Side-chain swaps in a minibinder against the bacterial amidase AmpD

Target, 1,6-anhydro-N-acetylmuramyl-L-alanine amidase AmpD: MTEQQKPLPPSFEIGADGWCRPDEVVRQSSPNCDARPEGCAADLLVIHNISLPPGQFGGPYIADLFGNRLDYDAHPYFEQLRPLRVSSHFLILRDGGVVQFVSANDRAWHAGASCFEGRERCNDFSIGIELEGSDFEQFSALQYRALAALTHALQLRYPLAAVAGHEHIAPGRKTDPGPFFDWTQYQQALAGHAPKSPGAPALRFPAIDKKVN

Starting binder: MSEEKLDKLEEEFDEIMKKAKDKKTGVFELLEMLKKKYPKVYKQFLILFAKGAKKGKYEEFLEKYFKDLQESKKAKKKMKKLFEKFAKYLNK

The two are predicted to dock like this:
Amino acid sequence: MTEQQKPLPPSFEIGADGWCRPDEVVRQSSPNCDARPEGCAADLLVIHNISLPPGQFGGPYIADLFGNRLDYDAHPYFEQLRPLRVSSHFLILRDGGVVQFVSANDRAWHAGASCFEGRERCNDFSIGIELEGSDFEQFSALQYRALAALTHALQLRYPLAAVAGHEHIAPGRKTDPGPFFDWTQYQQALAGHAPKSPGAPALRFPAIDKKVN
Amino acid sequence: MSEEKLDKLEEEFDEIMKKAKDKKTGVFELLEMLKKKYPKVYKQFLILFAKGAKKGKYEEFLEKYFKDLQESKKAKKKMKKLFEKFAKYLNK
């Protein structure tokens, strides 16, 4: 049984094995992962939203999908998910709790057909973070705090250079994290974290689309 | 999008909301149907919801948005009417 979700900690710590400490996250290993190509470091964060069923939060279904144990009869929406084999590295729940499915050293299967700054196959060089949410709802303050703390911890171990939404690396095909994800609030929360040591590189963020905001 | 297609979409909206267990369930069913079957309409509703929630002045924003949209006059009129009907379901 998990002990977790104590008062929000100021930071996460990622070990050399690519996992957060066991008391910081709920670990639920996904089989939907493999090695990154040789010599390929994680230099991109990709932000997603997810809810299963759509618009509903708090159930077991996201972890069940990523673990290949989803009961497809539990909801009519789930039948279309049957051919999928997908995962992310992390899921941030509405209350800011974090589940980790895949070592950040390994490739999770989250981006699909994708391109970032001319580089295709974004799974190869990225870390995927799902926020429990939807295209049409605000994300919680606790989610932004957890995301910022997690981003900071990942910067200390990986050569992250940029953050993008799934919608930015798969335009036309994907819409998440969507217009209710506040990129400014995320950047402000991250700016409140000082590196434990000098030299963490500054992240590039997507340009804010004025037509939506 | 053709006028006939938009009329069929309106019928699908009405059927989903009529059968829905509650308002929230119906709205998310509409959004999932739009995303799957009418992805351009889905993106337009996404933009309109995000802007409308911020501004609170839907009519002025809708006029500007549909004026700039690259669609026929008939399609624009039908799409605007459809969005206004959808917004009533949301009570905004």
């Amino acid at each position: 049984m998990t002990e977790q979700q104590k008062p929000l900690p100021p930071s996460f710590e990622i070990g050399a094995d690519g996992w957060c400490r066991p008391d910081e996250v709920v670990r639920q290993s996904s089989p939907n992962c493999d090695a990154r190509p040789e010599g390929c470091a994680a230099d991109l964060l990709v932000i997603h939203n997810i809810s299963l069923p759509p618009g509903q939060f708090g159930g077991p279904y996201i972890a069940d999908l990523f673990g290949n144990r989803l009961d497809y009869d539990a909801h009519p929406y789930f039948e279309q998910l049957r051919p999928l084999r997908v995962s992310s590295h992390f899921l941030i729940l509405r209350d800011g709790g974090v589940v980790q499915f895949v070592s950040a050293n390994d490739r999770a299967w989250h981006a699909g057909a994708s391109c970032f700054e001319g580089r295709e196959r974004c799974n190869d060089f990225s870390i995927g973070i799902e926020l429990e949410g939807s295209d049409f709802e605000q994300f919680s303050a606790l989610q932004y705090r957890a995301l910022a703390a997690l981003t900071h911890a990942l910067q200390l171990r990986y050569p992250l250079a940029a953050v993008a939404g799934h919608e930015h690396i798969a335009p036309g095909r994907k819409t998440d994290p969507g217009p209710f994800f506040d990129w400014t609030q995320y950047q402000q929360a991250l700016a409140g974290h000082a590196p434990k040591s000098p030299g963490a590189p500054a992240l590039r963020f997507p340009a804010i689309d004025k037509k939506v905001n | 999008m053709s006028e006939e297609k938009l009329d069929k979409l309106e019928e699908e909206f009405d059927e989903i909301m009529k059968k829905a267990k509650d308002k929230k369930t119906g709205v998310f069913e509409l959004l999932e149907m739009l995303k799957k079957k009418y992805p351009k309409v889905y993106k337009q509703f996404l933009i309109l919801f995000a802007k409308g929630a911020k501004k609170g002045k839907y009519e002025e924003f809708l006029e500007k948005y549909f004026k700039d949209l690259q669609e026929s006059k008939k399609a624009k009129k039908k799409m605007k009417k459809l969005f206004e009907k959808f917004a009533k379901y949301l009570n905004k």

All structures and outcomes below are computed predictions about the interface, not laboratory measurements.

Trial 1 makes the binder swaps L46A and E71D, which together are expected to help. In helix 3, L46 packs against target D135, F136 and P179; alanine keeps F136 and P179 and gives up D135. The smaller side chain may let the helix settle more comfortably, although loop position 71, which has no steady target contact either way, could also contribute. Both swaps enter the parent sequence, the best design so far and the basis for each new trial.

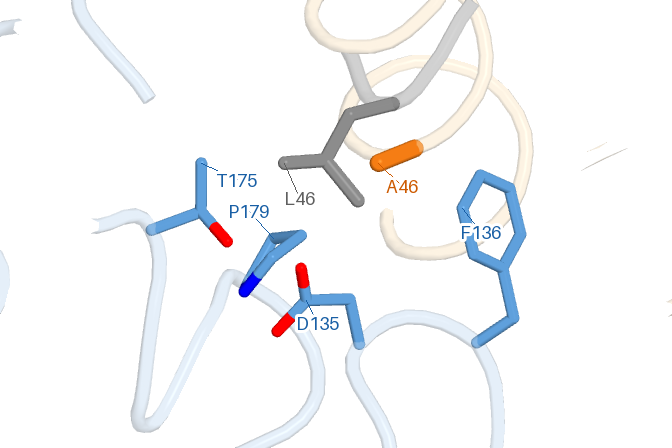
L46A beside target D135, F136, T175 and P179, with the old side chain gray, the new one orange and target residues blue. In every panel, a dashed line is a polar contact in that particular model; only those that persist from model to model count as bonds in the text.

Trial 2 pairs K24E with K43Y and is expected to make little difference. In helix 2, K24 forms a salt bridge with target E137 and a hydrogen bond to the G55 backbone; glutamate instead packs and hydrogen-bonds with Q56. Y43 rests on target T175, where lysine had no steady partner. Gains and losses may cancel, and the parent sequence stays.

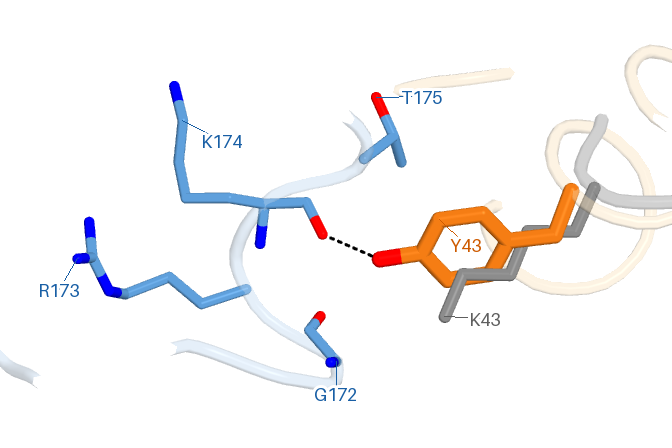
K43Y near target G172, R173, K174 and T175.

In trial 3, Y42H with K43L is expected to hurt badly. Y42 hydrogen-bonds to target D135 and packs against D135, F136 and T175, whereas the variant cannot be placed on the target with confidence. The shorter histidine may fail to span these partners, though leucine at 43 could share the blame. Neither swap is kept.

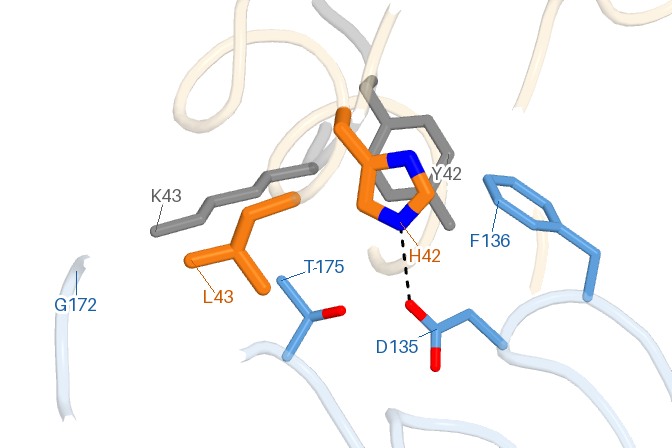
Y42H and K43L near target D135, F136, G172 and T175.

Trial 4 introduces L31I and F49L, with no real change expected. Isoleucine at 31 preserves the contact with target F136, and leucine at 49 touches F136 as well as the F180 that phenylalanine reached. Both sites appear to accept a similar hydrophobic residue, but the parent sequence is retained.

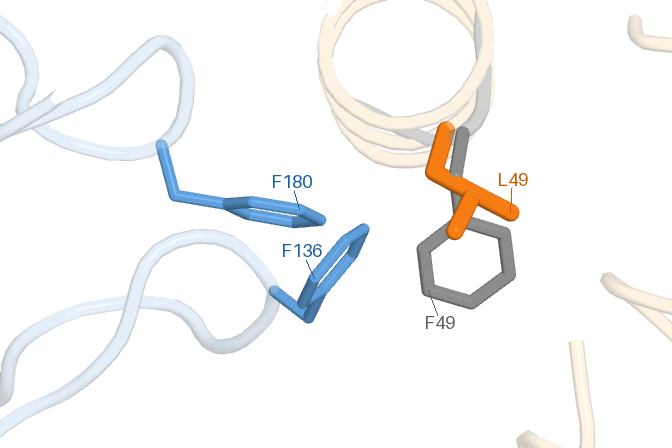
F49L beside target F136 and F180.

Trial 5 combines K43R and F86I, and the pair is expected to help greatly. Where K43 had no steady contact, arginine forms a salt bridge with target E167, plausibly through the reach of its broad, positively charged tip. In helix 5, isoleucine gives up the packing of F86 on target F136, and binder Y42 no longer packs on D135. The salt bridge is an appealing explanation, but neither swap is tested alone. Both join the parent sequence.

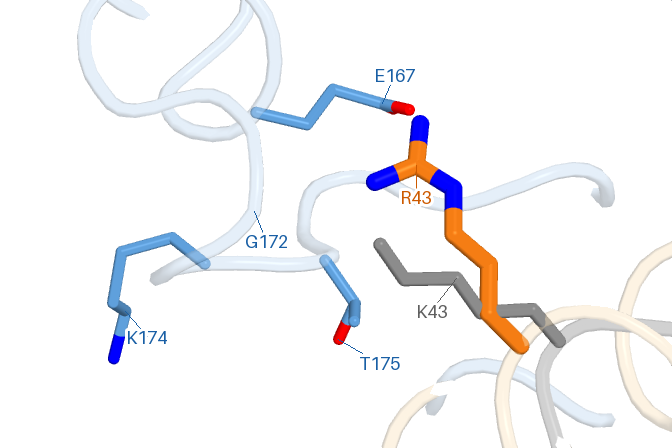
K43R near target E167, G172, K174 and T175.

For trial 6, L31W and A53F are expected to hurt severely. In the parent sequence, L31 lies against target F136 and A53 against F180; with the larger rings, no reliable binding position emerges. Crowding at either site could be responsible, and both swaps are dropped.

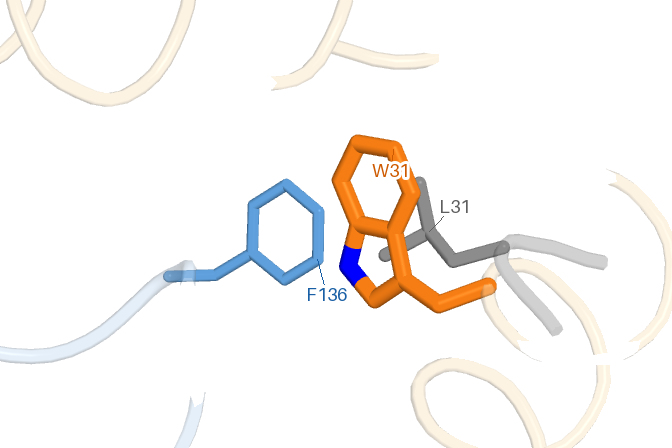
L31W beside target F136, with the variant laid onto the earlier design's pose.

Trial 7, with F28Y and A50L, is expected to hurt a great deal. Tyrosine retains the packing of F28 on target P54, G55, S134 and F136 and adds hydrogen bonds to S134 and E137. Leucine keeps the contacts of A50 with target P179 and F180 and also reaches V212. The added contacts do not explain the loss; burying a hydroxyl or fitting extra bulk at 50 may carry a cost. The parent sequence stands.

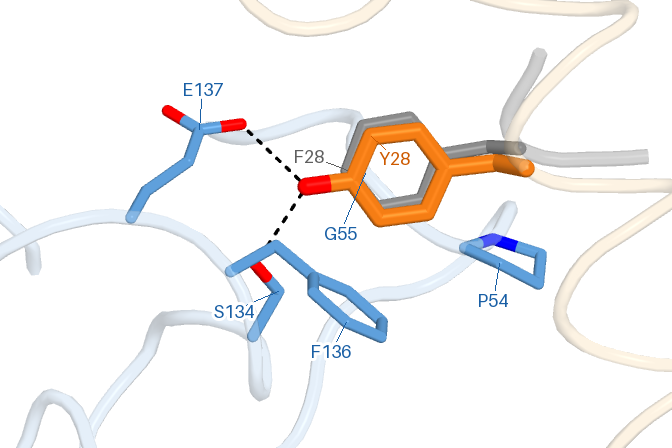
F28Y among target P54, G55, S134, F136 and E137.

E32Q and K51M, in trial 8, are expected to hurt markedly. Glutamine at 32 still packs on target P54 and Y77, but methionine at 51 lies on K211 rather than V212, and the binder shifts on the target. Each swap removes a charge, which may have helped position the helices. Neither is carried forward.

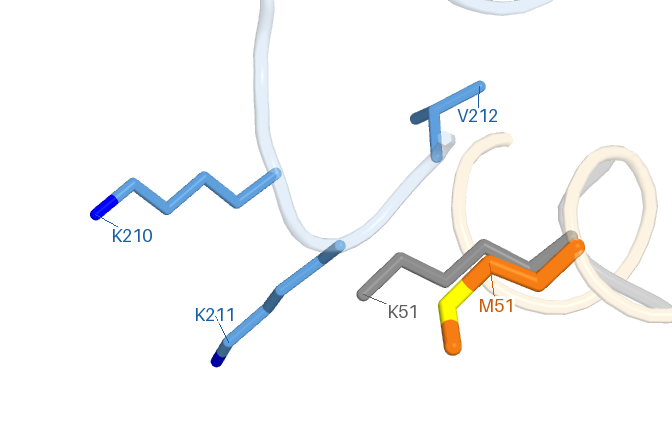
K51M near target K210, K211 and V212.

Trial 9 brings together K24R and A50I, a combination expected to hurt heavily. Arginine reproduces the bonds of K24 to target G55 and E137, and isoleucine still meets P179 and F180. However, binder F28 loses target F136. The branched residue at 50 may prop the surfaces apart, though an effect of arginine cannot be excluded. The variant is discarded.

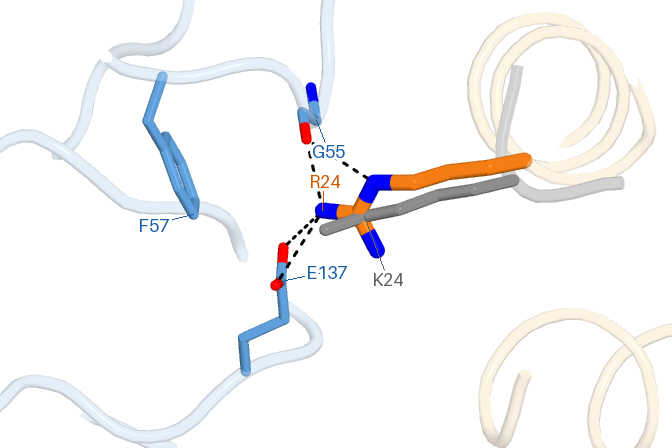
K24R near target G55, F57 and E137.

In trial 10, L31T and Y65F are expected to hurt substantially. L31 packs on target F136, Y65 in helix 4 has no steady target contact, and the variant finds no dependable placement. Small, polar threonine may cover the target's ring poorly, or losing the hydroxyl at 65 may disturb the binder itself. The parent sequence is unchanged.

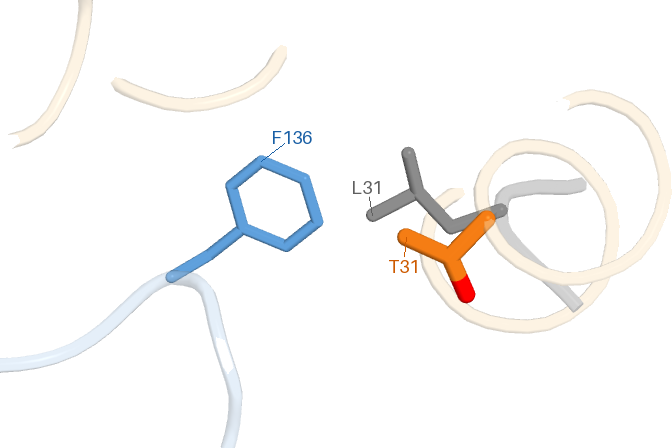
L31T beside target F136.

Trial 11 makes E32D and L90F, which are expected to hurt. The shorter aspartate keeps target Y77 but loses P54, while phenylalanine at 90, in helix 5, meets F136 as leucine did. Elsewhere, binder A53 loses target F180, although K24, Y42 and I47 gain packing. Reduced reach at 32 or added bulk at 90 could be the cause, and both are set aside.

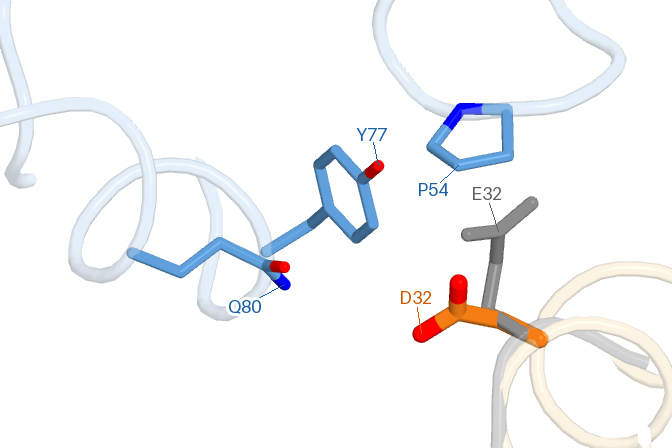
E32D near target P54, Y77 and Q80.

The swaps in trial 12, F28H and R43E, are expected to hurt considerably. The binder adopts a different pose: histidine lies on target F180, away from the patch that F28 occupied, and E43 hydrogen-bonds to Q56 instead of pairing with E167. Repulsion between like charges and a more polar ring at 28 could each disfavor the original arrangement. Neither swap survives.

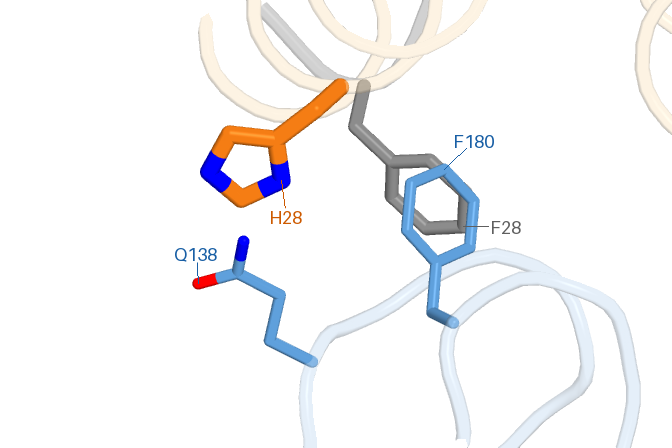
F28H near target Q138 and F180, with the old binder laid onto the new pose.

Trial 13 tests I47A with A53L, and this is expected to hurt. I47 packs against target K211, whereas alanine only grazes P179. Leucine at 53 remains on target F180, and new contacts from binder F28 and R43 do not rescue the design. Lost packing at 47 or crowding at 53 would fit the result. The parent sequence remains.

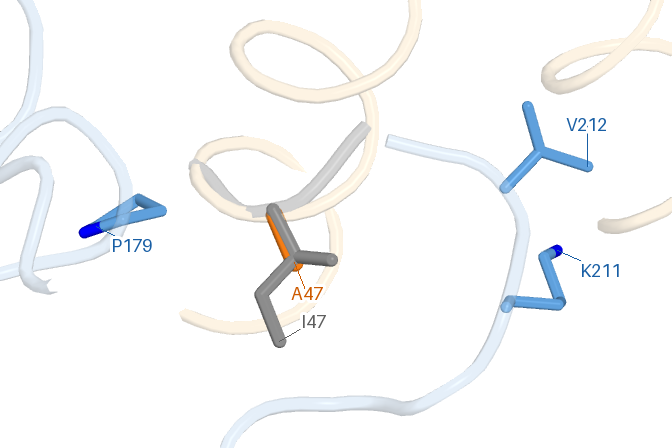
I47A near target P179, K211 and V212.

Trial 14 changes two sites, K35H and A50S, and is expected to hurt. Position 35, in helix 2, makes only glancing contact with the target before and after. Serine still meets target P179 and F180, but binder A53 loses F180. A hydroxyl may suit this nonpolar surface less well than alanine's bare methyl group. The swaps are not adopted.

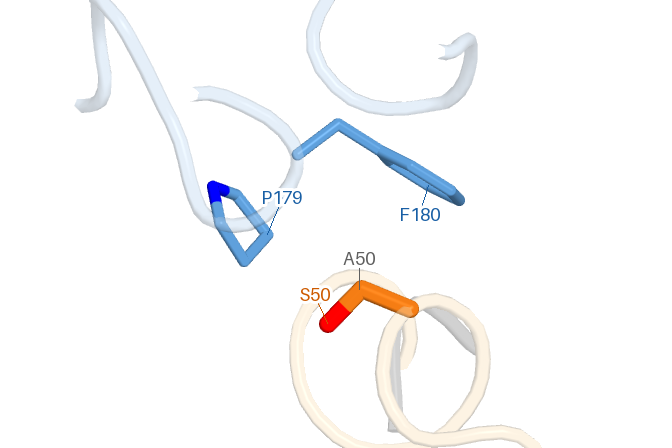
A50S beside target P179 and F180.

F49Y and K51N make up trial 15 and are expected to hurt. Tyrosine keeps the contacts of F49 with target F136 and F180, while the shorter asparagine scarcely reaches V212, on which K51 packs. Since leucine is tolerated at 49, added polarity there or lost reach at 51 may be the problem. The parent sequence holds.

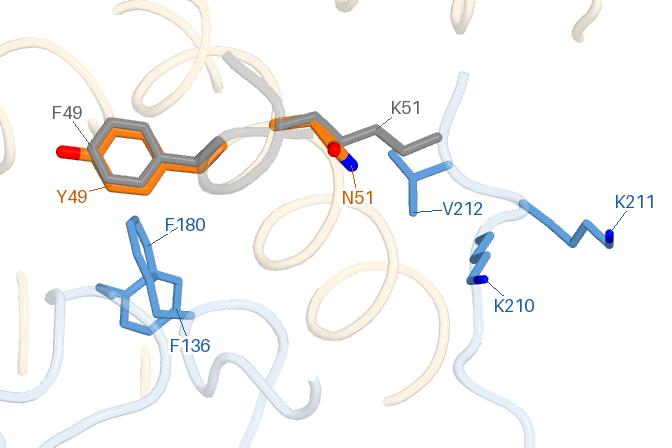
F49Y and K51N near target F136, F180, K210, K211 and V212.

Trial 16 combines F28M and A50Y, which are expected to hurt sharply. Methionine keeps target P54 and G55 but loses S134 and F136, suggesting that a flat ring fills this patch better. Tyrosine at 50 still meets target P179 and F180 but may be too bulky. Both swaps are rejected.

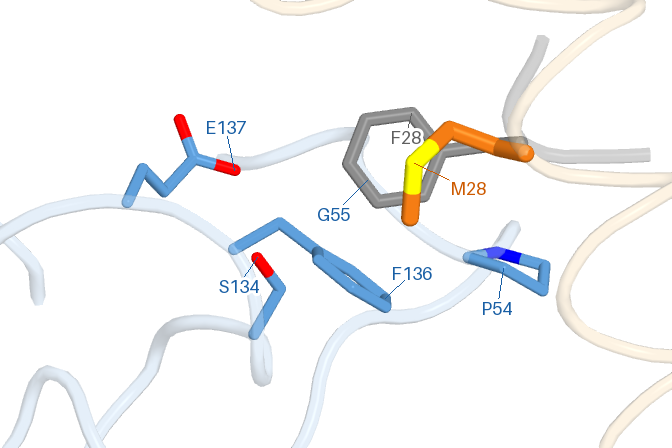
F28M among target P54, G55, S134, F136 and E137.

The best design overall comes from trial 5 and carries K43R, L46A, E71D and F86I. Its interface is predicted with confidence and is expected to be a large improvement on the start.

Final binder: MSEEKLDKLEEEFDEIMKKAKDKKTGVFELLEMLKKKYPKVYRQFAILFAKGAKKGKYEEFLEKYFKDLQDSKKAKKKMKKLFEKIAKYLNK

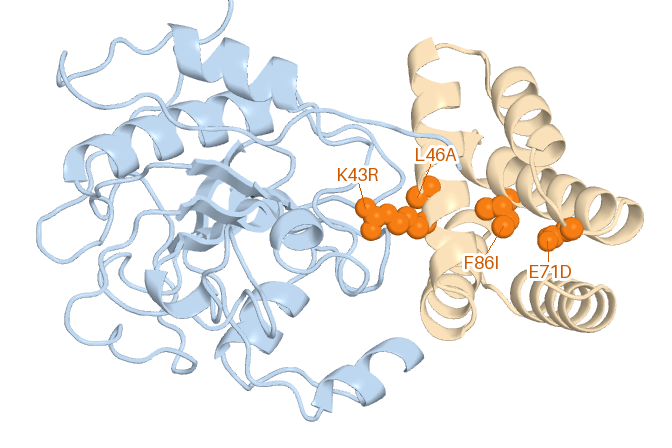
The final complex, with the target pale blue, the binder pale orange and side chains that differ from the start as orange spheres.

The predictions favor a closely fitted hydrophobic face over target F136, P179 and F180. Binder F28, L31, Y42, F45, A46, F49 and L90 surround F136, while A46, F49, A50 and A53 cover P179 and F180. Alanine is favored at 46, 50 and 53, a leucine-sized hydrophobic residue at 31, and phenylalanine or leucine at 49. Phenylalanine is preferred at 28, where it also spans target P54, G55 and S134.

At the rim, the predictions favor long side chains: binder R43 paired with target E167, Y42 bonded to D135, E32 on P54 and Y77, I47 on K211 and K51 on V212. Binder K54 bonds to the target's P179 backbone, and K24 pairs with E137, although that salt bridge appears replaceable. Changes to avoid are bulk at 50 or 53, polar groups at 28, 31, 49 or 50, a negative charge at 43, and shorter residues at 32, 42, 47 or 51. Because every trial pairs two swaps, each of these preferences is an inference.